Edits to a nanobody against a DUF559 domain-containing protein

The target was a DUF559 domain-containing protein from unclassified Asticcacaulis: MSLPERLLWARLKHRDKGLPVFKRQYPFAPYVFDFYCAKLKLIIEIDGWSHNVGDQPEKDEFRDAFLLERGFEIMRISAQDILSDPDDIADGIYRYTAERVRQRH

The starting nanobody, numbered sequentially along its chain, was: EVQLVESGGGLVQPGGSLRLSCVGSGRITYIRSMGWYRQAPGQEPEFLARIKFSGSTNYADSVKGRFTISRDLAKSTVYLQMDYLKPEDTAVYYCNAHYGSGSEEAWGQGTQVTVSS

The predicted pose of the binder on its target:
Amino acid sequence: MSLPERLLWARLKHRDKGLPVFKRQYPFAPYVFDFYCAKLKLIIEIDGWSHNVGDQPEKDEFRDAFLLERGFEIMRISAQDILSDPDDIADGIYRYTAERVRQRH
Amino acid sequence: EVQLVESGGGLVQPGGSLRLSCVGSGRITYIRSMGWYRQAPGQEPEFLARIKFSGSTNYADSVKGRFTISRDLAKSTVYLQMDYLKPEDTAVYYCNAHYGSGSEEAWGQGTQVTVSS
Repeated sequence: MSLPERLLWARLKHRDKGLPVFKRQYPFAPYVFDFYCAKLKLIIEIDGWSHNVGDQPEKDEFRDAFLLERGFEIMRISAQDILSDPDDIADGIYRYTAERVRQRH
Repeated sequence: EVQLVESGGGLVQPGGSLRLSCVGSGRITYIRSMGWYRQAPGQEPEFLARIKFSGSTNYADSVKGRFTISRDLAKSTVYLQMDYLKPEDTAVYYCNAHYGSGSEEAWGQGTQVTVSS
């Protein structure tokens, strides 16, 4: 697990702030999601600009269309933003998920 | 790819209040930050307020205590509550968003705020 993944997982795995349950490295063949919240069908992917330029854009478009058609929501978060302030990112995820849970009533 | 549309501008008397709204559209669920700027005729654009994904805010000294930025992440909407408005607040107000993994940036078309008796 990369450093950005470890930093974010350390904050997502505990539930004290009312966060919905997240799973890491969630398999959904042929894909594996970095983080997944089943309650919201929310996929969180860590996006590393320097590592993903070139080979991934076409596959990402197809995968995203396939997943969106099936009701998944995809949130792509920059690895650099996580490295800079992982608590800040986790707080944003907490607020976002709380808002989405409230809307699902 | 993100499009921003401001609303809520208009004419208001000195001492009055206005609430601006800025709605983002597109399939972006992660917006790093959203903010407000203004520009009066013949002047440089002025930063007013910014709110990060986490909810952290930053204000220009010129509006601290009078303007409040807030947002609804799920609706991709940011608000600017402007209280105790003065004639010098007269300007076109612009919404801004920073998003994506790089330096992607979106701007709205602006909404006019006029403070006059």

All structures and effects on binding described here came from computation, not measurement.

The first mutant, Ser56Arg in the binder's CDR2, was predicted to improve binding. Serine had only grazed the target's Asp88, whereas arginine formed salt bridges with both Asp85 and Asp88. A longer, positive side chain probably suited this acidic patch, and the edit was carried forward.

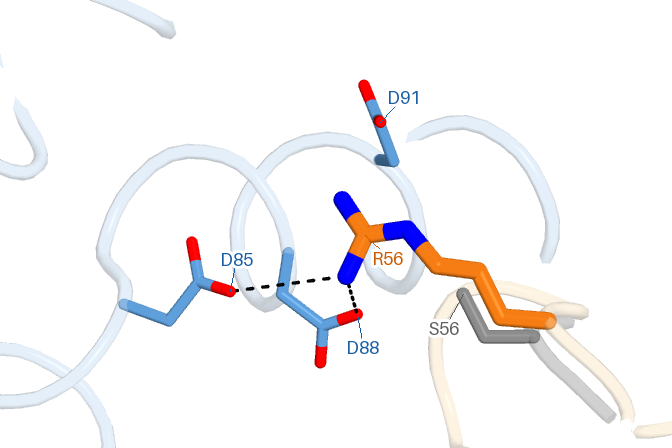
Ser56Arg near target Asp85, Asp88 and Asp91, with the old side chain gray, the new one orange and target residues blue. Each close-up shows one of several predicted models, with close polar atoms joined by dashes; the description keeps to bonds found in a majority of the models.

Tyr30Gln, Phe53Tyr and Gly55Lys together made the nanobody far less likely to bind, by the model, and were dropped. In CDR1, Tyr30 had rested against target Arg76, Ile77 and Ile89 and hydrogen-bonded to Asp81. In CDR2, Phe53 had covered target Met75, Ile89, Gly92 and Ile93, while Gly55 had just brushed Arg95. The mutant could not be placed reliably on the target, and no single edit could be blamed.

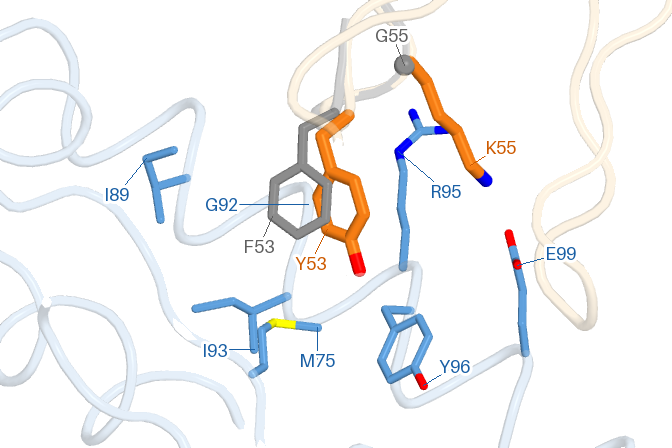
Phe53Tyr and Gly55Lys, overlaid on the earlier pose, near target Met75, Ile89 and Arg95.

Tyr30Arg alone was predicted to impair binding severely and was discarded. No dependable binding arrangement emerged. Although arginine might have paired with the target's Asp81, its flexible, charged chain was probably a poor substitute for a ring lying against Ile77 and Ile89.

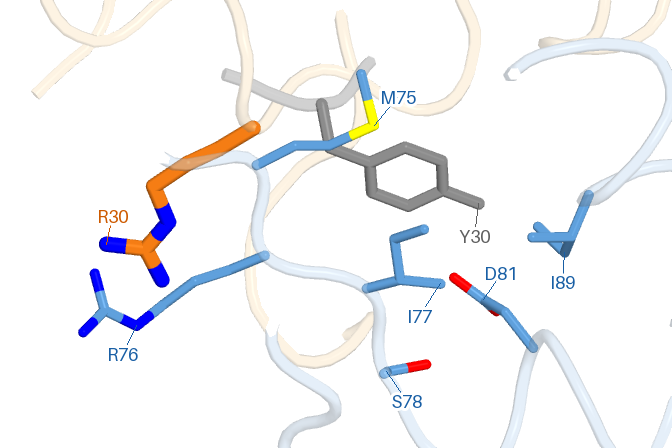
Tyr30Arg beside target Arg76, Ile77, Asp81 and Ile89.

With Tyr30Asp, Arg32Lys and Lys52Asn, binding was much less likely by the model, and the best design so far stood. Besides removing the tyrosine ring, these edits replaced two salt-bridging residues: Arg32 had paired with target Asp81, and Lys52 with target Asp88. Aspartate near Asp81 may have added repulsion, but the complex was too uncertain to show it.

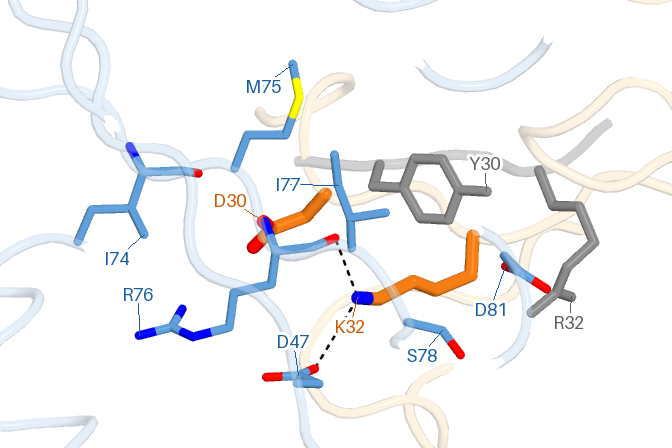
Tyr30Asp and Arg32Lys near target Arg76, Ile77 and Asp81.

The combination of Thr29Ala, Arg32Thr and Arg56His was predicted to impair binding greatly and was set aside. Thr29 had made only glancing contact with target Ile74, Met75 and Arg76, but the binder's arginines had bridged to Asp81, Asp85 and Asp88. Lost positive charge was a plausible cause, though there was no trustworthy structure to check.

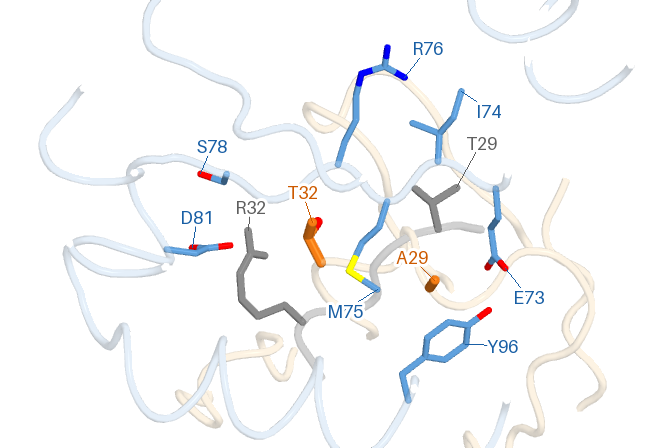
Thr29Ala and Arg32Thr with target Ile74, Met75, Arg76 and Asp81.

Ser54Arg, Gly55Lys and Arg56Lys left the nanobody far less likely to bind, by the model, and were not kept. Ser54 had sat against target Asp88, hydrogen-bonding to it and, through the backbone, to Arg95. The mutant had no clear placement. Long side chains may have crowded this close-fitting turn, despite their favorable charge for the nearby aspartates.

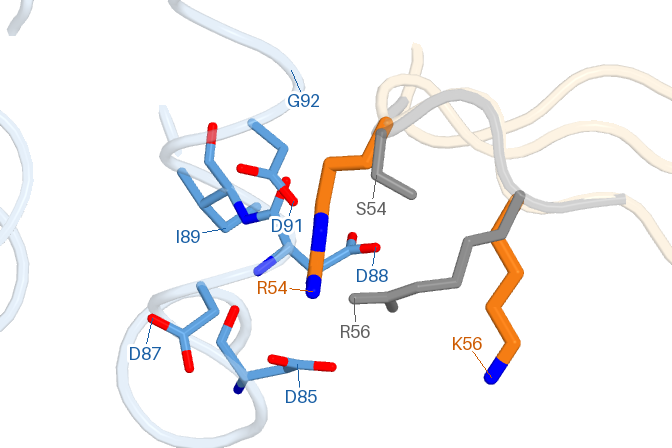
Ser54Arg and Arg56Lys, overlaid on the earlier pose, near target Asp85, Asp88 and Asp91.

A mutant carrying Thr29Asn, Tyr30Phe and Arg32Ser was predicted to impair binding sharply and was rejected. Its position on the target was unresolved. It retained a ring at binder position 30 but lacked both the hydroxyl and the arginine that had engaged target Asp81, which may have accounted for the result.

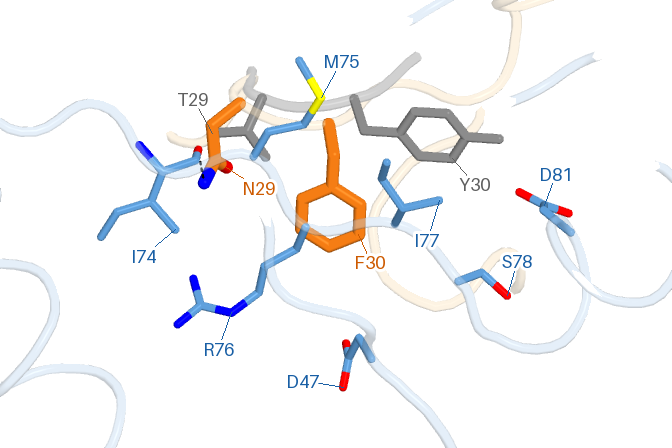
Tyr30Phe and Thr29Asn near target Ile74, Met75, Ile77 and Asp81.

On its own, Phe53Tyr made binding much less likely by the model, so phenylalanine stayed. One added hydroxyl was enough to leave the complex ill-defined. The target surface formed by Met75, Ile89, Gly92 and Ile93 was nonpolar, and probably offered that group neither room nor a hydrogen-bonding partner.

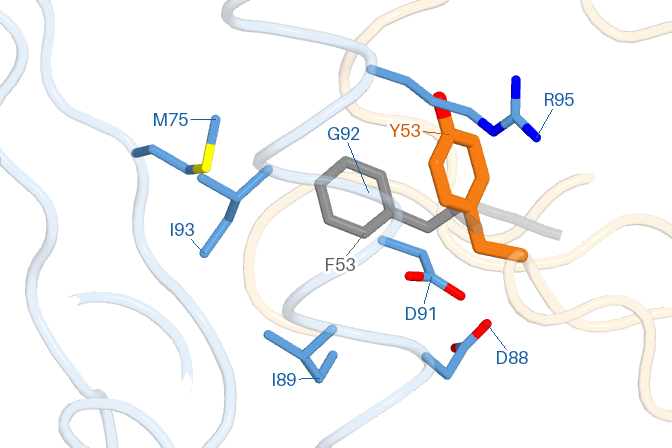
Phe53Tyr among target Met75, Ile89, Gly92 and Ile93.

Ser54Gly was predicted to improve binding, and it joined Arg56 in the best design so far. Glycine gave up serine's side-chain contacts but made backbone hydrogen bonds with target Asp88, including one to that residue's own backbone, and kept the bond to Arg95. Binder Lys52 moved its salt bridge from Asp88 to Asp85, and Ser101 in CDR3 gained a hydrogen bond to target Asp47. Glycine's size and flexibility may have let the loop settle closer.

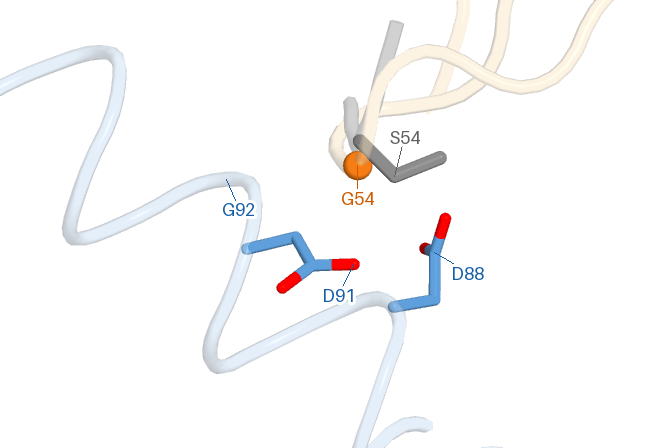
Ser54Gly beside target Asp88, Asp91 and Gly92.

Glu104Gln in CDR3 left predicted binding essentially unchanged and was not adopted. Neither residue made lasting contact with the target, so the charge there seemed to matter little. Binder Ser101 lost its packing against target Arg76 at no evident cost.

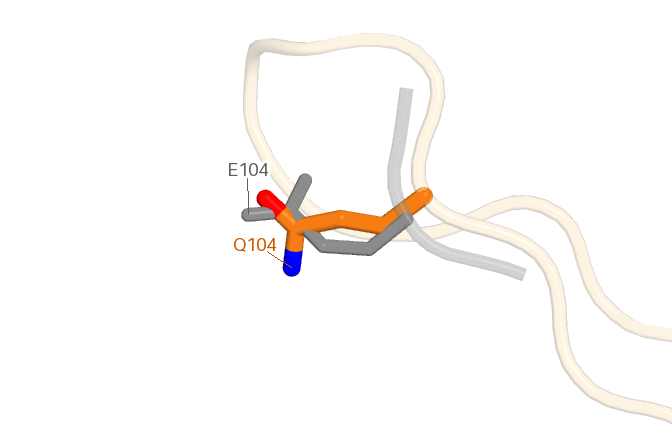
Glu104Gln, with no target residue close enough to be drawn.

Arg32Tyr, Phe53Lys and Ser101Val were predicted to impair binding heavily, and none was retained. They replaced the binder's salt-bridge partner for target Asp81, its ring on the nonpolar patch and its hydrogen-bonding partner for target Asp47. Burying lysine's charge could have been costly, but no credible complex emerged and the effects could not be separated.

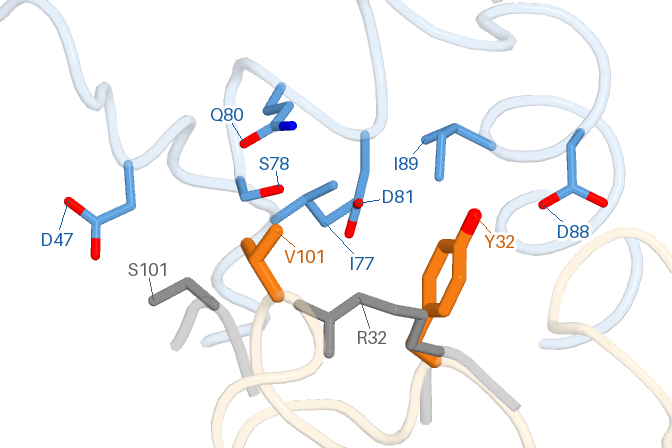
Ser101Val and Arg32Tyr, overlaid on the earlier pose, near target Asp47, Ser78 and Asp81.

With Thr29Val, His98Ile and Ser103Gly, the nanobody was more likely to bind, by the model, and all three edits were carried forward. Thr29 had lain against target Glu73 and Met75 and hydrogen-bonded to the backbone of Ile74. Valine lost that bond but kept the packing and extended it to target Tyr96. Binder Arg27 gained a salt bridge with Glu73, while also approaching the target's like-charged Arg100, and binder Ser101 gained contact with Ile77. Neither edited CDR3 position touched the target steadily, before or after. Valine's nonpolar packing may have helped, but so might a change in CDR3's shape.

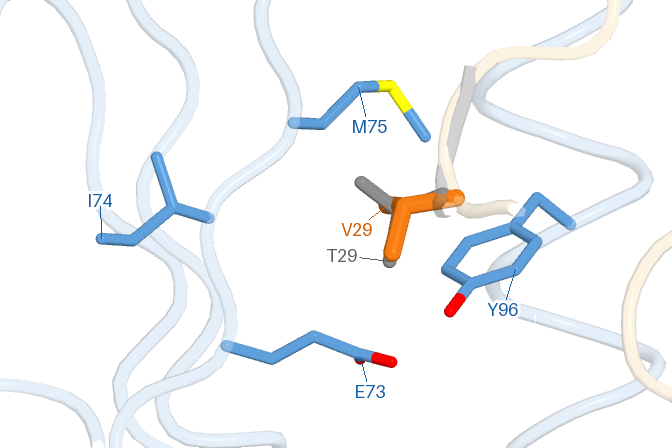
Thr29Val beside target Glu73, Ile74, Met75 and Tyr96.

Arg32His was predicted to impair binding, and arginine was retained. The salt bridge with target Asp81 gave way to a marginal contact, probably because histidine was shorter and mostly uncharged. The binder also lost Arg27's bridge to target Glu73 and Ser101's contact with target Ile77.

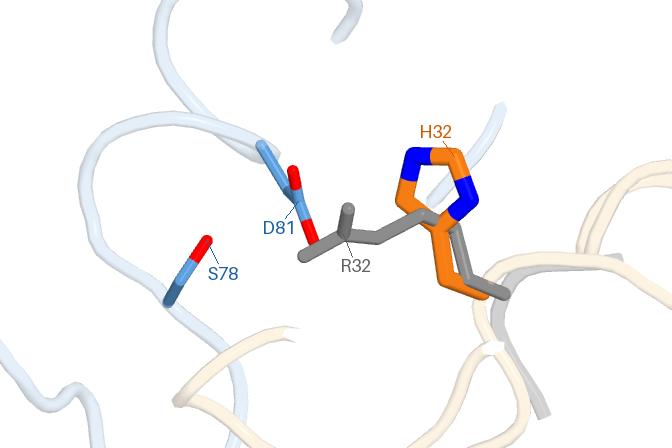
Arg32His near target Ser78 and Asp81.

After Tyr30Leu, Arg32Gly and Gly54Met, the model rated binding far less likely, and the mutant was abandoned. It could not be positioned with any certainty. The edits removed both polar links to target Asp81 and added bulk where the binder's backbone had met Asp88, and either change might have hurt.

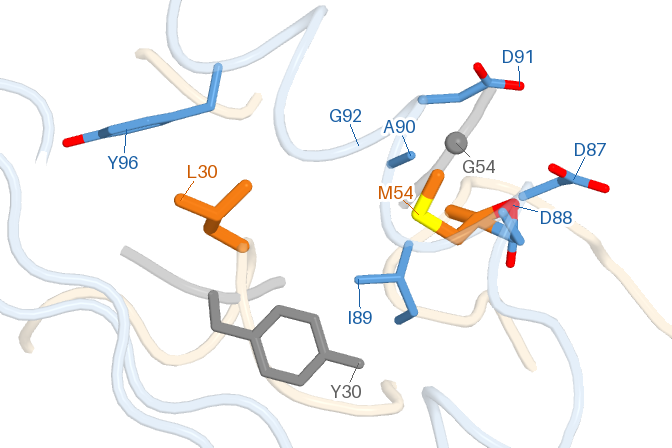
Gly54Met and Tyr30Leu with target Asp88, Ile89, Asp91 and Gly92.

Tyr30Gly was predicted to impair binding greatly and was not kept. Where tyrosine had covered target Arg76, Ile77 and Ile89 and bonded to Asp81, glycine merely skimmed Met75 and Arg76. Binder Val29, Ala74 and Ser101 also lost interactions with target Tyr96, Arg100 and Asp47, respectively, suggesting that the tyrosine had helped seat the wider interface.

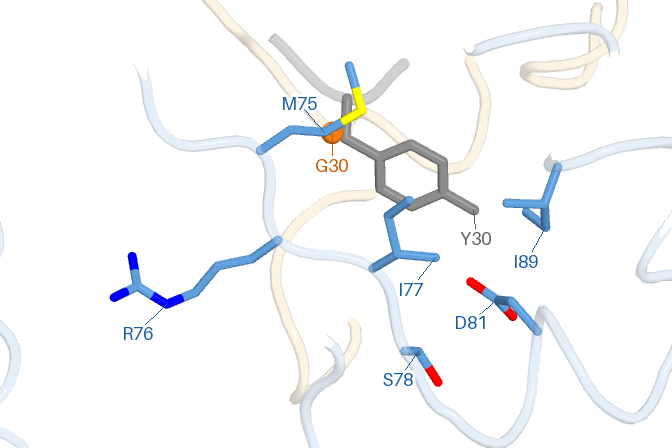
Tyr30Gly beside target Met75, Arg76, Ile77, Asp81 and Ile89.

Tyr30Phe by itself made the nanobody much less likely to bind, by the model, so tyrosine remained. The ring still lay against target Arg76, Ile77 and Ile89, but the hydrogen bond to Asp81 was gone, and binder Arg27 and Val29 lost their contacts with target Glu73. Packing alone was apparently insufficient, and the hydroxyl may have held CDR1 in register.

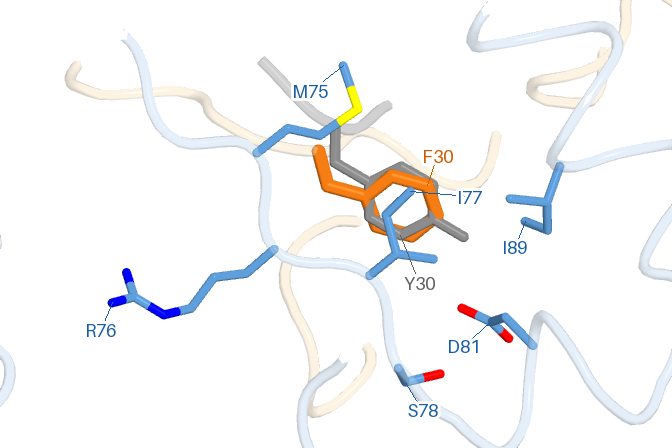
Tyr30Phe near target Arg76, Ile77, Asp81 and Ile89.

The single edit Gly54Arg was predicted to impair binding severely and was discarded. Glycine had made backbone hydrogen bonds with target Asp88 and Arg95, whereas the arginine mutant yielded no reliable complex. Although target aspartates lay nearby, close backbone approach seemed to count for more here than complementary charge.

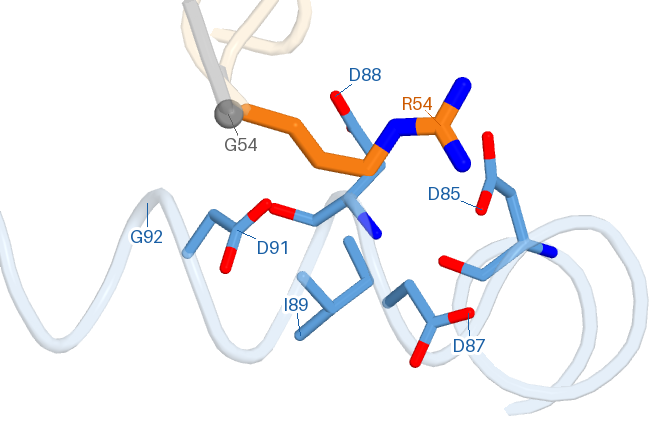
Gly54Arg, overlaid on the earlier pose, near target Asp85, Asp88 and Asp91.

Combining Arg32Thr, Phe53Tyr and Gly54Phe made binding far less likely by the model, leaving the best design so far in place. The new contacts could not be determined. Phe53Tyr had already been damaging alone, and losing the bridge to target Asp81 or crowding target Asp88 may have compounded it.

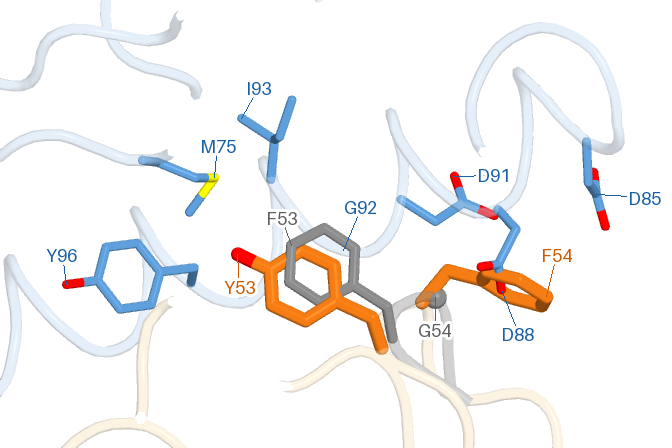
Gly54Phe and Phe53Tyr, overlaid on the earlier pose, near target Met75, Asp88, Gly92 and Ile93.

Tyr30Leu, Gly54Pro and Ser101Thr were together predicted to impair binding sharply and were dropped. Leucine could not reproduce the hydrogen bond to target Asp81, and proline, rigid and lacking a backbone NH, may have disrupted bonding to Asp88. Threonine added a methyl group where binder Ser101 had met target Asp47, Arg76, Ile77 and Ser78. With no well-defined complex, these explanations remained conjecture.

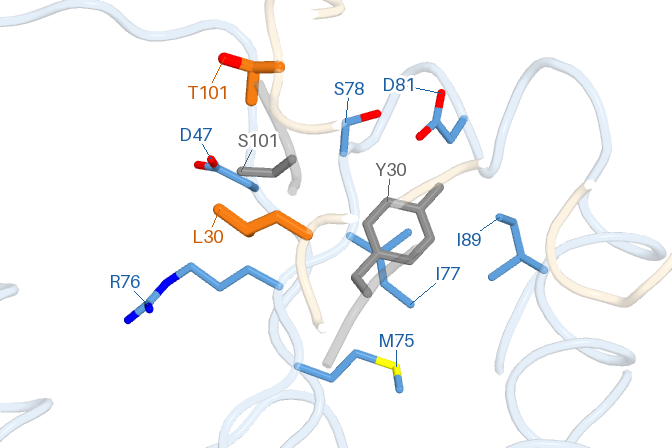
Ser101Thr and Tyr30Leu, overlaid on the earlier pose, near target Asp47, Arg76, Ile77 and Asp81.

The best design overall carried Thr29Val, Ser54Gly, Ser56Arg, His98Ile and Ser103Gly. By the model, it was far more likely to bind than the starting nanobody, and its interface was predicted with confidence. Its sequence was: EVQLVESGGGLVQPGGSLRLSCVGSGRIVYIRSMGWYRQAPGQEPEFLARIKFGGRTNYADSVKGRFTISRDLAKSTVYLQMDYLKPEDTAVYYCNAIYGSGGEEAWGQGTQVTVSS

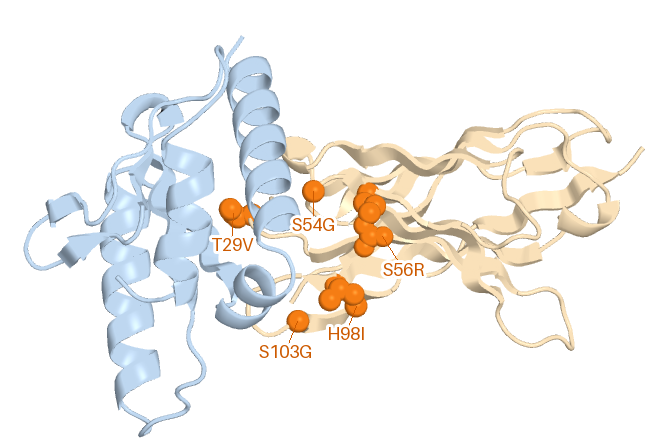
The whole final complex, with the target pale blue, the binder pale orange and side chains that differ from the start as orange spheres.

The predictions favored an interface built around two distinct aromatic residues on the binder. Position 30 called for tyrosine, with its ring against target Arg76, Ile77 and Ile89 and its hydroxyl bonded to Asp81. Position 53 called for phenylalanine on the nonpolar patch of target Met75, Ile89, Gly92 and Ile93. Beside it, glycine was preferred at position 54, where the backbone bonded to target Asp88.

Around that core, the predictions favored positive binder residues facing target acids, most clearly Arg32 at Asp81, with Lys52 at Asp85 and Arg27 at Glu73 also present. Arg56 helped when introduced, although its salt bridges were not among the final contacts. Binder Val29 near target Met75 and Tyr96, and Ser101 at target Asp47, fitted well but were never tested alone. The framework's Leu73 and Ala74, which met the target helix around Glu99, were never varied. The changes to avoid, by these predictions, were exchanging tyrosine and phenylalanine at either aromatic position, removing the ring at 30, giving up arginine at 32 and placing a bulky side chain at 54, even one whose charge complemented the target.